The starting design is a 77-residue minibinder that rests its first and third helices against a bacterial protein of the dihydrodipicolinate synthase family.

Target sequence: MIQGVLIPLITPFDEKERVDEAMLRKLVDFYAQASVQGLFVLGSSGQGPAMAVEERKRAAGIALDQARSRLPVIIHVGTADAESTTELARHAAEKGADAVAVVPPYYYSDHTEYEIISHYRSVAAAVPLPIFIYENPKYSGISIPPEMALRMKQEIPTIRGIKVAYGAGALLEYVRLFPPDVSVFTGNCDLFGLVPFGLAGMINPPTSFVPELCVELWRSLHERKYDKAAEAQRRVNTATRLVGAALRRYGRVALTEVFRMRGFAIKRFPKWDTKPMPDDARATLHRELRDAGLLPEG

Starting binder sequence: MNFTKRELVRLIAIHARNLFEGEDEDEEDEELRKKVIELAEELDDDDDFSDDDFERLLELTKELLRRYDARNPDDVF

Structure prediction before any mutation:
């Protein structure tokens, strides 16, 4: 079963808004070398919904090829319609994905439960892969409460996981209700508080630039080194707060800046037209991350 | 990964002590956090604590975490 630190992989683009293959391969290598427990590809941070189907296939193929044999890869294949979603799911299966993730069919927030289940059933009929529910009402307009998620699992036995954007109270109800073959992931970063209660792991965008720290937190918890785990969690919390604030204020370009601070010459991210971070804001974020020990010295 | 009940009791105390570190904490949150810490420490000192006492600790801890998460709704990822 997939568990641990799963990285919401960003998709780097070139100046023509096309996938930058060389940089994408470098990012996958970075995570494989850090020994993260997996990649969550073409989700919200990966901008899959902002990309044409053929460009999603290209990014998925590159990421799967580069990750081959080193770490599990979940490919997010969700779109607003079942035809495109199943086309992407079949491609992911052909290229050797370990699982697919599917956001509820977005834009139309008034979908009924039957329609949502039918969307997921179409994916299960198209591929034999494990399916992750990607629950994030902020982006989809659709909530999937714990009892509904359980009904979905009962209808679709190949559902093996859920990523929930919501906080700890709701997360633990998913863990309580689900059978043992369903892994529950948080979009937040509180592994120390939640893994002991059965949370499977995290998929946290603000800490994707410090995978080494996230892995240290995960490892320390499993080794019962609680003082080390608590210290790593404090640093993960600091990284989440600092980068999260930059994301809220300046948008997704804040991720480009922190990856540049880690030495990745990202040409373009996000895919769409955006303002750069102001020079003084970028310099302030850089200092804060260095002062907190969240950037390497070299 | 499986933790024993005693390991969970110890982890809960550590986590609750650190939960609001560096952040604003209102009086109700502080009182609940202190109750979680006190009960967790009491159970850790009890070689044979009851399942009922452990479940009480879990329920208080879940409420504390729910309140903590509700403070920062814009930090949903």
């Amino acid at each position: 079963m997939i568990q641990g630190v799963l990285i919401p992989l960003i998709t780097p683009f070139d100046e023509k808004e096309r996938v930058d293959e060389a940089m994408l391969r470098k990012l996958v290598d970075f995570y494989a070398q850090a020994s993260v427990q997996g990649l969550f590809v073409l989700g919200s941070s990966g901008q899959g919904p902002a990309m044409a189907v053929e460009e999603r296939k290209r990014a998925a193929g590159i990421a799967l090829d580069q990750a081959r044999s080193r770490l599990p890869v979940i490919i997010h294949v969700g779109t607003a319609d079942a035809e495109s979603t199943t086309e992407l799911a079949r491609h992911a299966a052909e290229k050797g994905a370990d699982a697919v993730a599917v956001v509820p069919p977005y834009y139309y927030s008034d979908h009924t439960e039957y329609e949502i289940i039918s969307h997921y059933r179409s994916v299960a009929a198209a591929v034999p892969l494990p399916i992750f529910i990607y629950e994030n009402p902020k982006y989809s307009g659709i909530s999937i409460p714990p009892e509904m998620a359980l009904r979905m699992k009962q209808e679709i036995p190949t559902i093996r996981g859920i990523k929930v954007a919501y906080g700890a109270g709701a997360l633990l109800e998913y863990v309580r209700l689900f059978p043992p073959d369903v892994s529950v992931f948080t979009g937040n970063c509180d592994l120390f508080g939640l893994v002991p209660f059965g949370l499977a792991g995290m998929i946290n965008p603000p800490t994707s630039f410090v995978p080494e720290l996230c892995v240290e937190l995960w490892r320390s918890l499993h080794e019962r080194k609680y003082d080390k785990a608590a210290e790593a969690q404090r640093r993960v919390n600091t990284a989440t707060r600092l980068v999260g604030a930059a994301l809220r204020r300046y948008g997704r370009v804040a991720l480009t800046e922190v990856f540049r601070m880690r030495g990745f010459a990202i040409k373009r991210f996000p895919k769409w037209d955006t303002k750069p971070m102001p020079d003084d804001a970028r310099a302030t974020l850089h200092r804060e991350l260095r002062d907190a020990g969240l950037l390497p010295e070299g | 990964m499986n933790f024993t009940k005693r390991e969970l009791v110890r982890l809960i105390a550590i986590h609750a002590r650190n939960l609001f570190e560096g952040e604003d904490e209102d009086e109700e949150d502080e009182e609940l956090r202190k109750k979680v810490i006190e009960l967790a420490e009491e159970l850790d000192d009890d070689d044979d604590f009851s399942d009922d006492d452990f479940e009480r600790l879990l329920e208080l801890t879940k409420e504390l975490l729910r309140r903590y998460d509700a403070r920062n709704p814009d930090d949903v990822f």

On helix 1, binder residues L8, L11, I12 and I14 cover a largely hydrophobic patch formed by the target's F192, P196, F197 and Y226. Beside them, the binder's H15 hydrogen-bonds to target D190, and its N2, F3 and E7 gather around target R224. Helix 3 runs past target F197, L172 and A168. In the binder's tail, D75 forms a salt bridge with target R248, and F77 lies against target G187, P205, P206 and T240.

All structures and effects here come from computing and comparing predicted interfaces, not from measurement. Each round mutates the baseline, meaning the best design so far, and is judged against it.

## Round 1: M1V

Could M1V weaken the interaction with the target?

Result: Unlikely; predicted binding stays similar. At the binder's N-terminus, methionine touches target L221 and H222, while the shorter valine reaches only H222. The lost contact appears to matter little, and the baseline keeps M1.

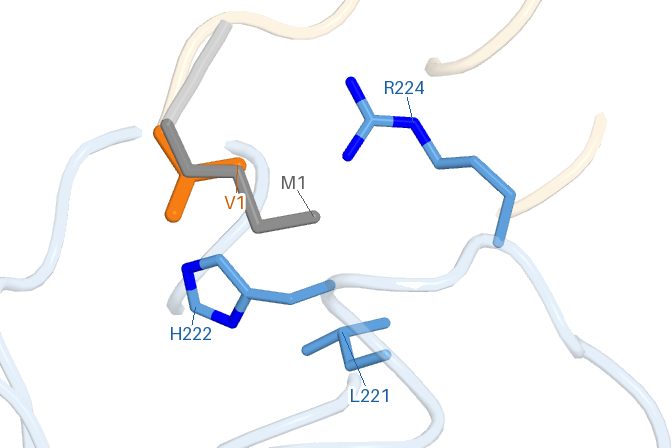
M1V beside target L221, H222 and R224, with the old side chain in gray, the new one in orange and target residues in blue. Here and below, any dashes link polar atoms that lie close in one sampled model; the text counts only contacts that most of the models share.

## Round 2: D74Q

Does the binder bind the target better with D74Q?

Result: No, it is predicted to bind about the same. In the tail, aspartate only grazes target R248, whereas glutamine hydrogen-bonds to target N188 and the backbone of C189. Binder D69 and F77 also gain contacts, but V76 leaves target A165. The rearrangement brings no net benefit, so D74 stays.

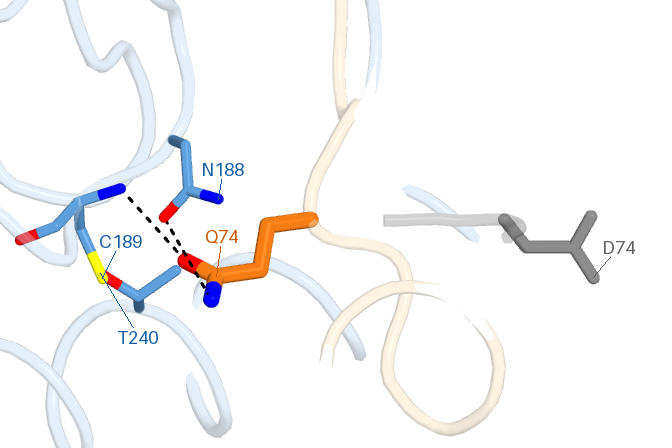
D74Q near target N188, C189 and T240, with the old binder laid onto the new pose.

## Round 3: L11V

Is L11V bad news for binding?

Result: No, the prediction is good news. Valine on helix 1 touches the same target residues as leucine: F192, P196 and Y226. Nearby, binder F3 gains contact with target L221, and binder L8 with target F197. The smaller side chain may let the helix settle more snugly on the patch. L11V joins the baseline.

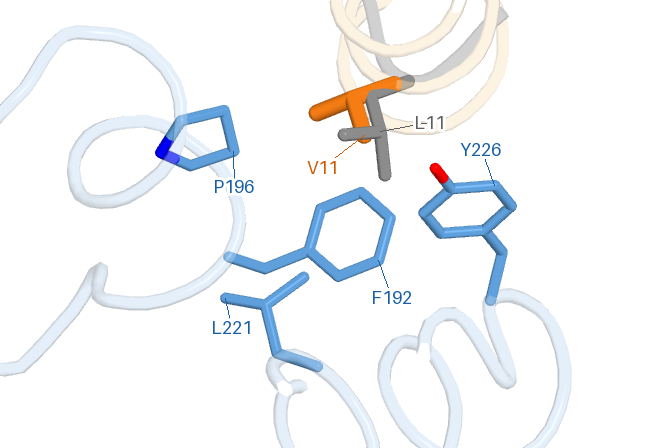
L11V among target F192, P196, L221 and Y226.

## Round 4: M1Q

Is M1Q likely to make the binder stickier toward the target?

Result: Yes, it is predicted to be stickier. In the current baseline, methionine lies against target V195, W218, L221 and H222. Glutamine gives these up and merely brushes target R224. Meanwhile on helix 3, E55 forms a salt bridge with target R176, and L58 meets target L172 and R176. Releasing a hydrophobic N-terminus may allow a better seat elsewhere. M1Q is carried forward.

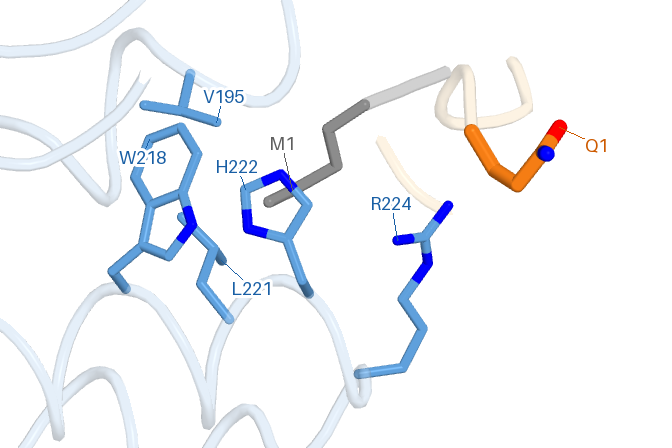
M1Q with target V195, W218, L221, H222 and R224.

## Round 5: L58V

Is L58V an upgrade over the baseline for binding?

Result: No, it is a sideways move in the prediction. Leucine on helix 3 spans target L172, R176 and F197. Valine keeps only F197, and binder L65 loses touch with target G169. The longer reach at position 58 seems dispensable, though the baseline retains leucine.

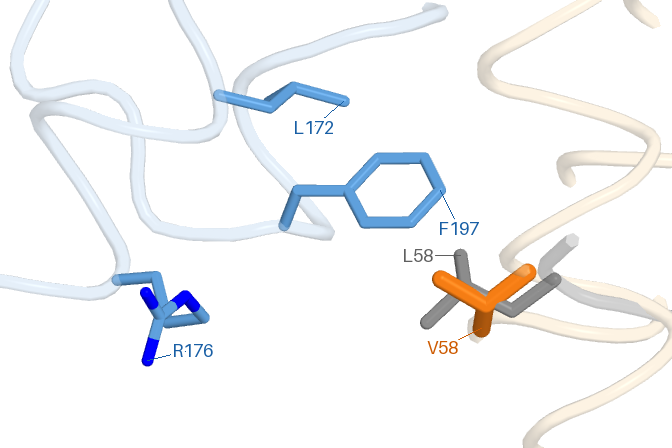
L58V facing target L172, R176 and F197.

## Round 6: V11L

Could V11L weaken the interaction with the target?

Result: Yes, it is expected to weaken it. Restoring leucine keeps valine's partners and adds target L221, while binder N18 and T61 pick up contacts too. However, binder L8 loses target F197, L58 loses target L172, and the salt bridge from E55 to target R176 breaks. As in round 3, extra bulk here seems to disturb the wider fit. V11 stays.

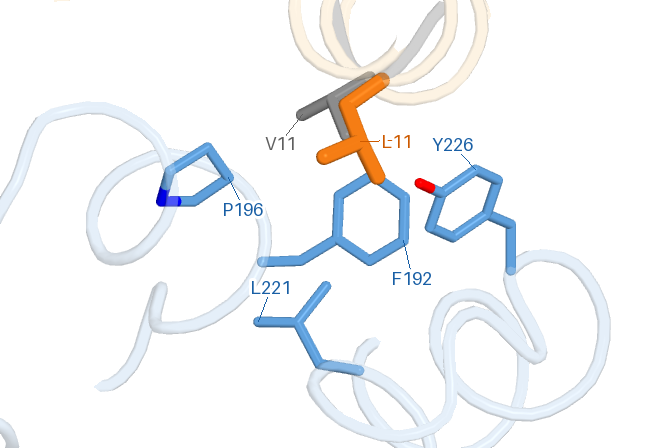
V11L among target F192, P196, L221 and Y226.

## Round 7: L58Y, T61Y and R66Y

Does the binder bind the target better with L58Y, T61Y and R66Y?

Result: Yes, predicted binding is better. All three sit on helix 3. Y58 keeps leucine's contacts and adds a hydrogen bond to target R176. Where T61 hardly reaches target L172, Y61 presses on L172 and F197 and hydrogen-bonds to the backbone of target G193. R66 touches only target G169, while Y66 also covers A170 and E173, hydrogen-bonding to the latter. Elsewhere, binder L65 gains target L172, and H15 packs less closely against target D190.

Tyrosine pairs a broad ring with a hydroxyl, which plausibly suits this mix of hydrophobic and polar surface. No single mutation can take the credit, and all three enter the baseline.

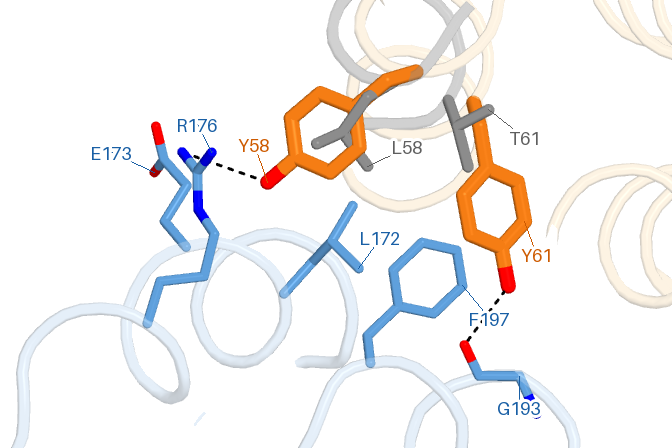
L58Y and T61Y against target L172, E173, R176, G193 and F197.

## Round 8: N18M

Does N18M spell bad news for binding?

Result: No, the predicted effect is neither good nor bad. Asparagine on helix 1 just skims target A230. Methionine lies along target F192, A230, Q233 and R234, and binder E21 gains a salt bridge to R234. The contacts do not explain why this fails to help. N18 is retained.

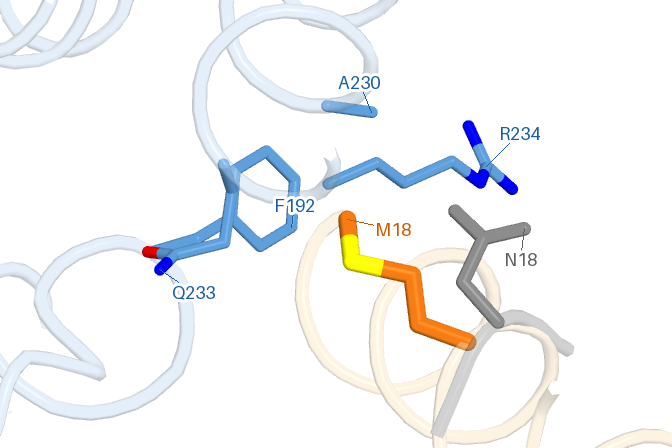
N18M beside target F192, A230, Q233 and R234.

## Round 9: R33Y

Is R33Y likely to make the binder stickier?

Result: No, modelled binding is essentially unchanged. Position 33 is on helix 2, where neither side chain makes lasting contact with the target. Binder Y68 and N72 gain hydrogen bonds to target R241, and the salt bridge with target R248 passes from D75 to D74, without evident benefit. The baseline stands.

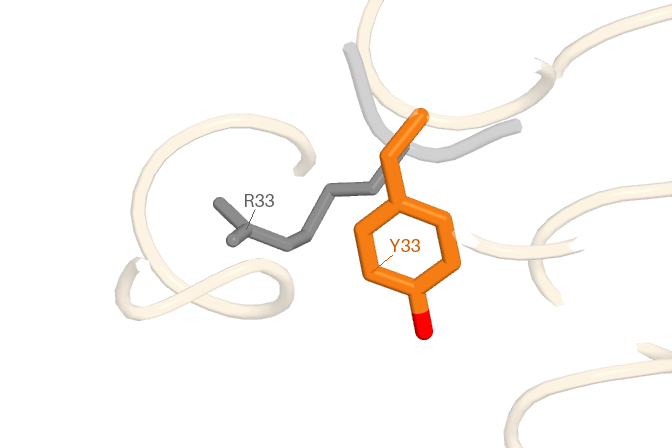
R33Y, with no target residue close enough to be drawn.

## Round 10: E7Y, H15M and V76E

Are E7Y, H15M and V76E together an upgrade over the baseline?

Result: No, they are a predicted downgrade. On helix 1, Y7 trades the salt bridge with target R224 for packing against target P196 and Y226 and a hydrogen bond to the backbone of L221, which binder F3 no longer touches. M15 still meets target F192 and G193 but loses the hydrogen bond to D190. In the tail, E76 leaves target A165, and its backbone hydrogen bond moves from target K138 to N188.

Crowding at position 7 or a new charge at position 76 could be responsible, but the effects cannot be separated. None is kept.

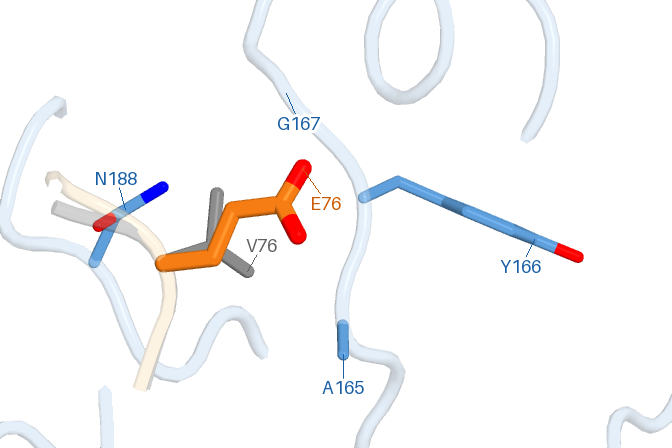
V76E near target A165, Y166, G167 and N188.

## Round 11: L8Q

Could L8Q weaken the interaction with the target?

Result: Unlikely; it is expected to stay similar. Like leucine, glutamine at this helix 1 position rests on target P196 and F197, and its amide adds a hydrogen bond to the P196 backbone. That bond may offset the cost of placing a polar group on a hydrophobic patch. L8 remains.

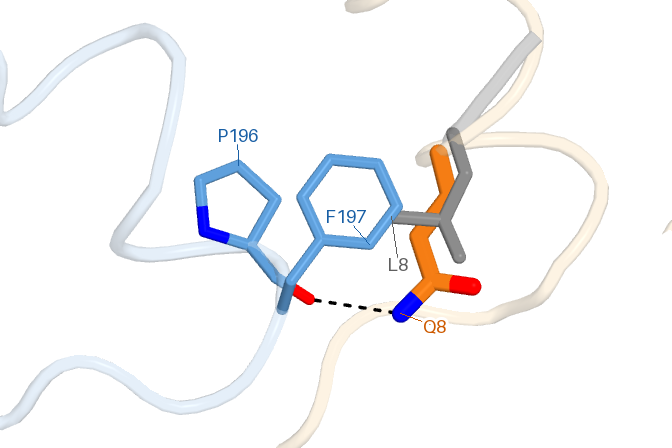
L8Q against target P196 and F197.

## Round 12: L8F, E21V and F77Y

Does the binder hold the target better with L8F, E21V and F77Y?

Result: No, it is predicted to bind worse. F8 touches target P196 and F197, as leucine does. V21, in the loop after helix 1, loses glutamate's faint contact with target R234. Y77 keeps the tail's packing and its backbone hydrogen bond to target K163, and binder D74 gains a salt bridge with target R248. These modest changes neither explain the decline nor single out a mutation. The set is dropped.

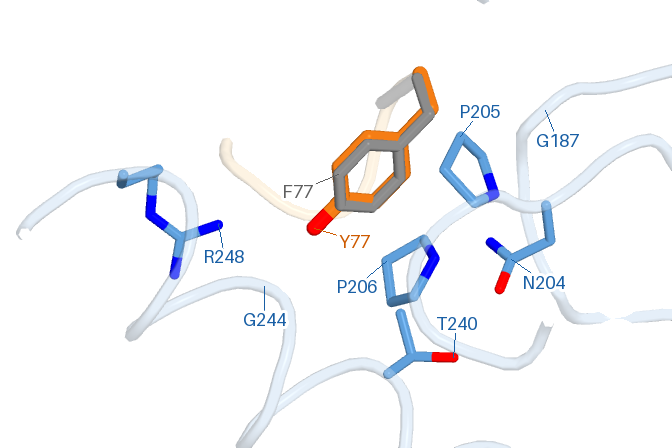
F77Y with target residues including G187, P205 and P206.

## Round 13: E7S

Would E7S be bad news for binding?

Result: No, it is computed to be neither good nor bad. Serine gives up glutamate's packing and salt bridge with target R224 and hydrogen-bonds to target Y226 instead. The shifts around target R241 and R248 from round 9 recur. The R224 salt bridge thus appears replaceable, so its loss alone probably does not account for round 10. The baseline keeps E7.

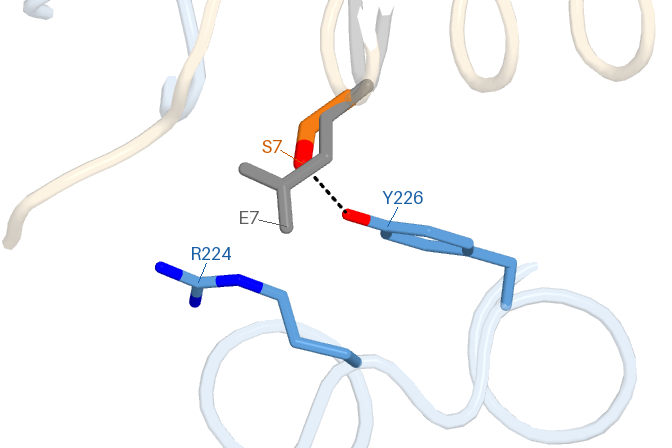
E7S beside target R224 and Y226.

## Round 14: L8Q, I12V and Y58V

Are L8Q, I12V and Y58V likely to make the binder stickier?

Result: No, predicted binding is about the same. Q8 again bonds to the backbone of target P196, V12 keeps isoleucine's contact with target F197, and binder F3 gains target H222. V58 loses the hydrogen bond to target R176 and scarcely reaches L172, R176 or F197. Unless the other changes compensate, this suggests that Y58 is not essential to the gain in round 7. The baseline is unchanged.

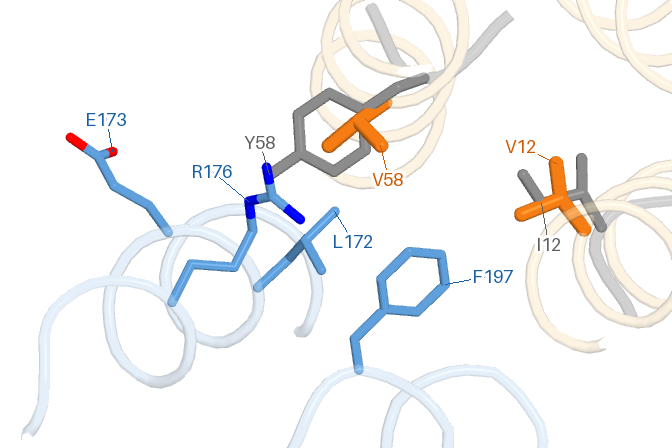
Y58V and I12V with target L172, E173, R176 and F197.

## Round 15: N2K, L8Q and H15N

Do N2K, L8Q and H15N amount to an upgrade for binding?

Result: No, they are a predicted sideways move. Binder position 2 bonds to target R224 through its backbone, which lysine preserves, and Q8 behaves as before. N15 keeps target F192 but loses G193 and the hydrogen bond to D190. That bond may be dispensable, or offset by new contacts, including binder Q1 with target R224 and F3 with target H222. None of the three is adopted.

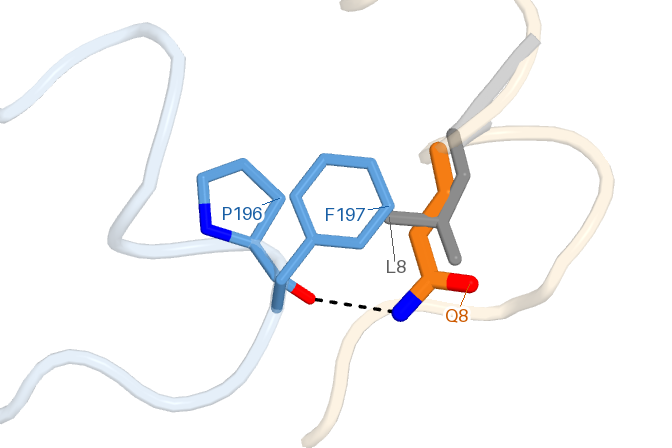
L8Q next to target P196 and F197.

## Round 16: F77M

Could F77M weaken the interaction with the target?

Result: Unlikely; the modelled interaction stays similar. At the binder's C-terminus, methionine keeps the backbone hydrogen bond to target K163 and the contacts with G187 and P206, losing P205. Binder D74 again replaces D75 in the salt bridge with target R248. An aromatic ring seems unnecessary here, but F77 stays.

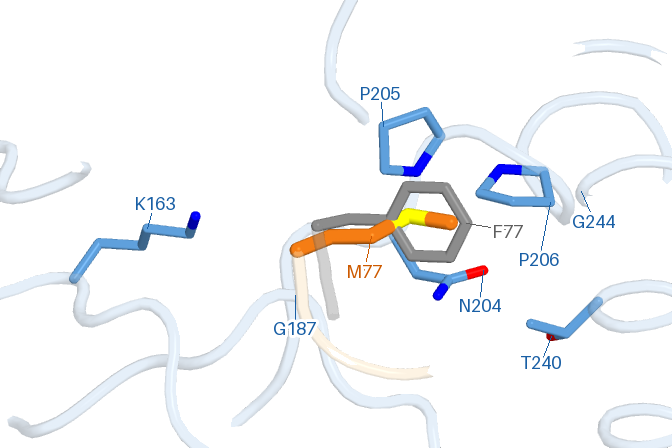
F77M with target residues including K163, G187, P205 and P206.

## The final design

The best design carries M1Q, L11V, L58Y, T61Y and R66Y. It is predicted to bind far better than the start, and its interface is modelled with confidence.

Final binder sequence: QNFTKRELVRVIAIHARNLFEGEDEDEEDEELRKKVIELAEELDDDDDFSDDDFERLYELYKELLYRYDARNPDDVF

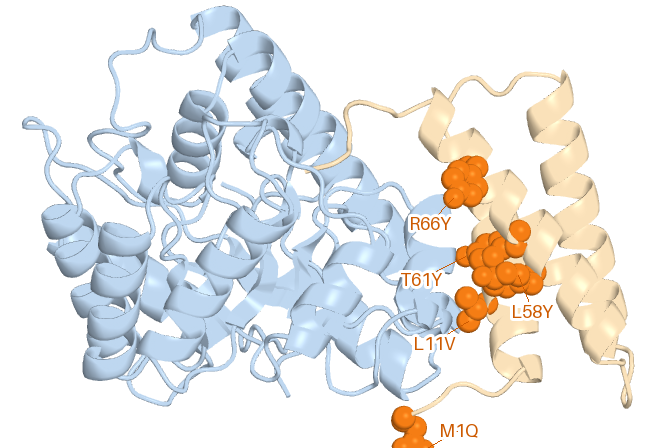
The final complex, with the target in pale blue, the binder in pale orange and side chains that differ from the start as orange spheres.

## What this target wants

The predictions favor covering the target's F192, P196, F197 and Y226 with the binder's hydrophobic F3, L8, V11, I12 and I14. Size matters most clearly at position 11, where valine beats leucine in both directions of the swap. At position 1, a polar glutamine that largely lets go of the target is preferred to methionine.

On helix 3, they favor tyrosines at 58, 61 and 66 as a group, packing across target L172, F197 and their neighbors while hydrogen-bonding to target R176, G193 and E173. Position 58 looks tolerant of a smaller residue. The binder also accepts serine at 7, glutamine at 8 and methionine at 77, and extra contacts from 18 or 74 bring no predicted gain.

The changes to avoid are leucine at 11 and two combinations whose members are not tested alone: E7Y with H15M and V76E, and L8F with E21V and F77Y. Overall, the predictions seem to reward seating both helices well over adding contacts at any one position.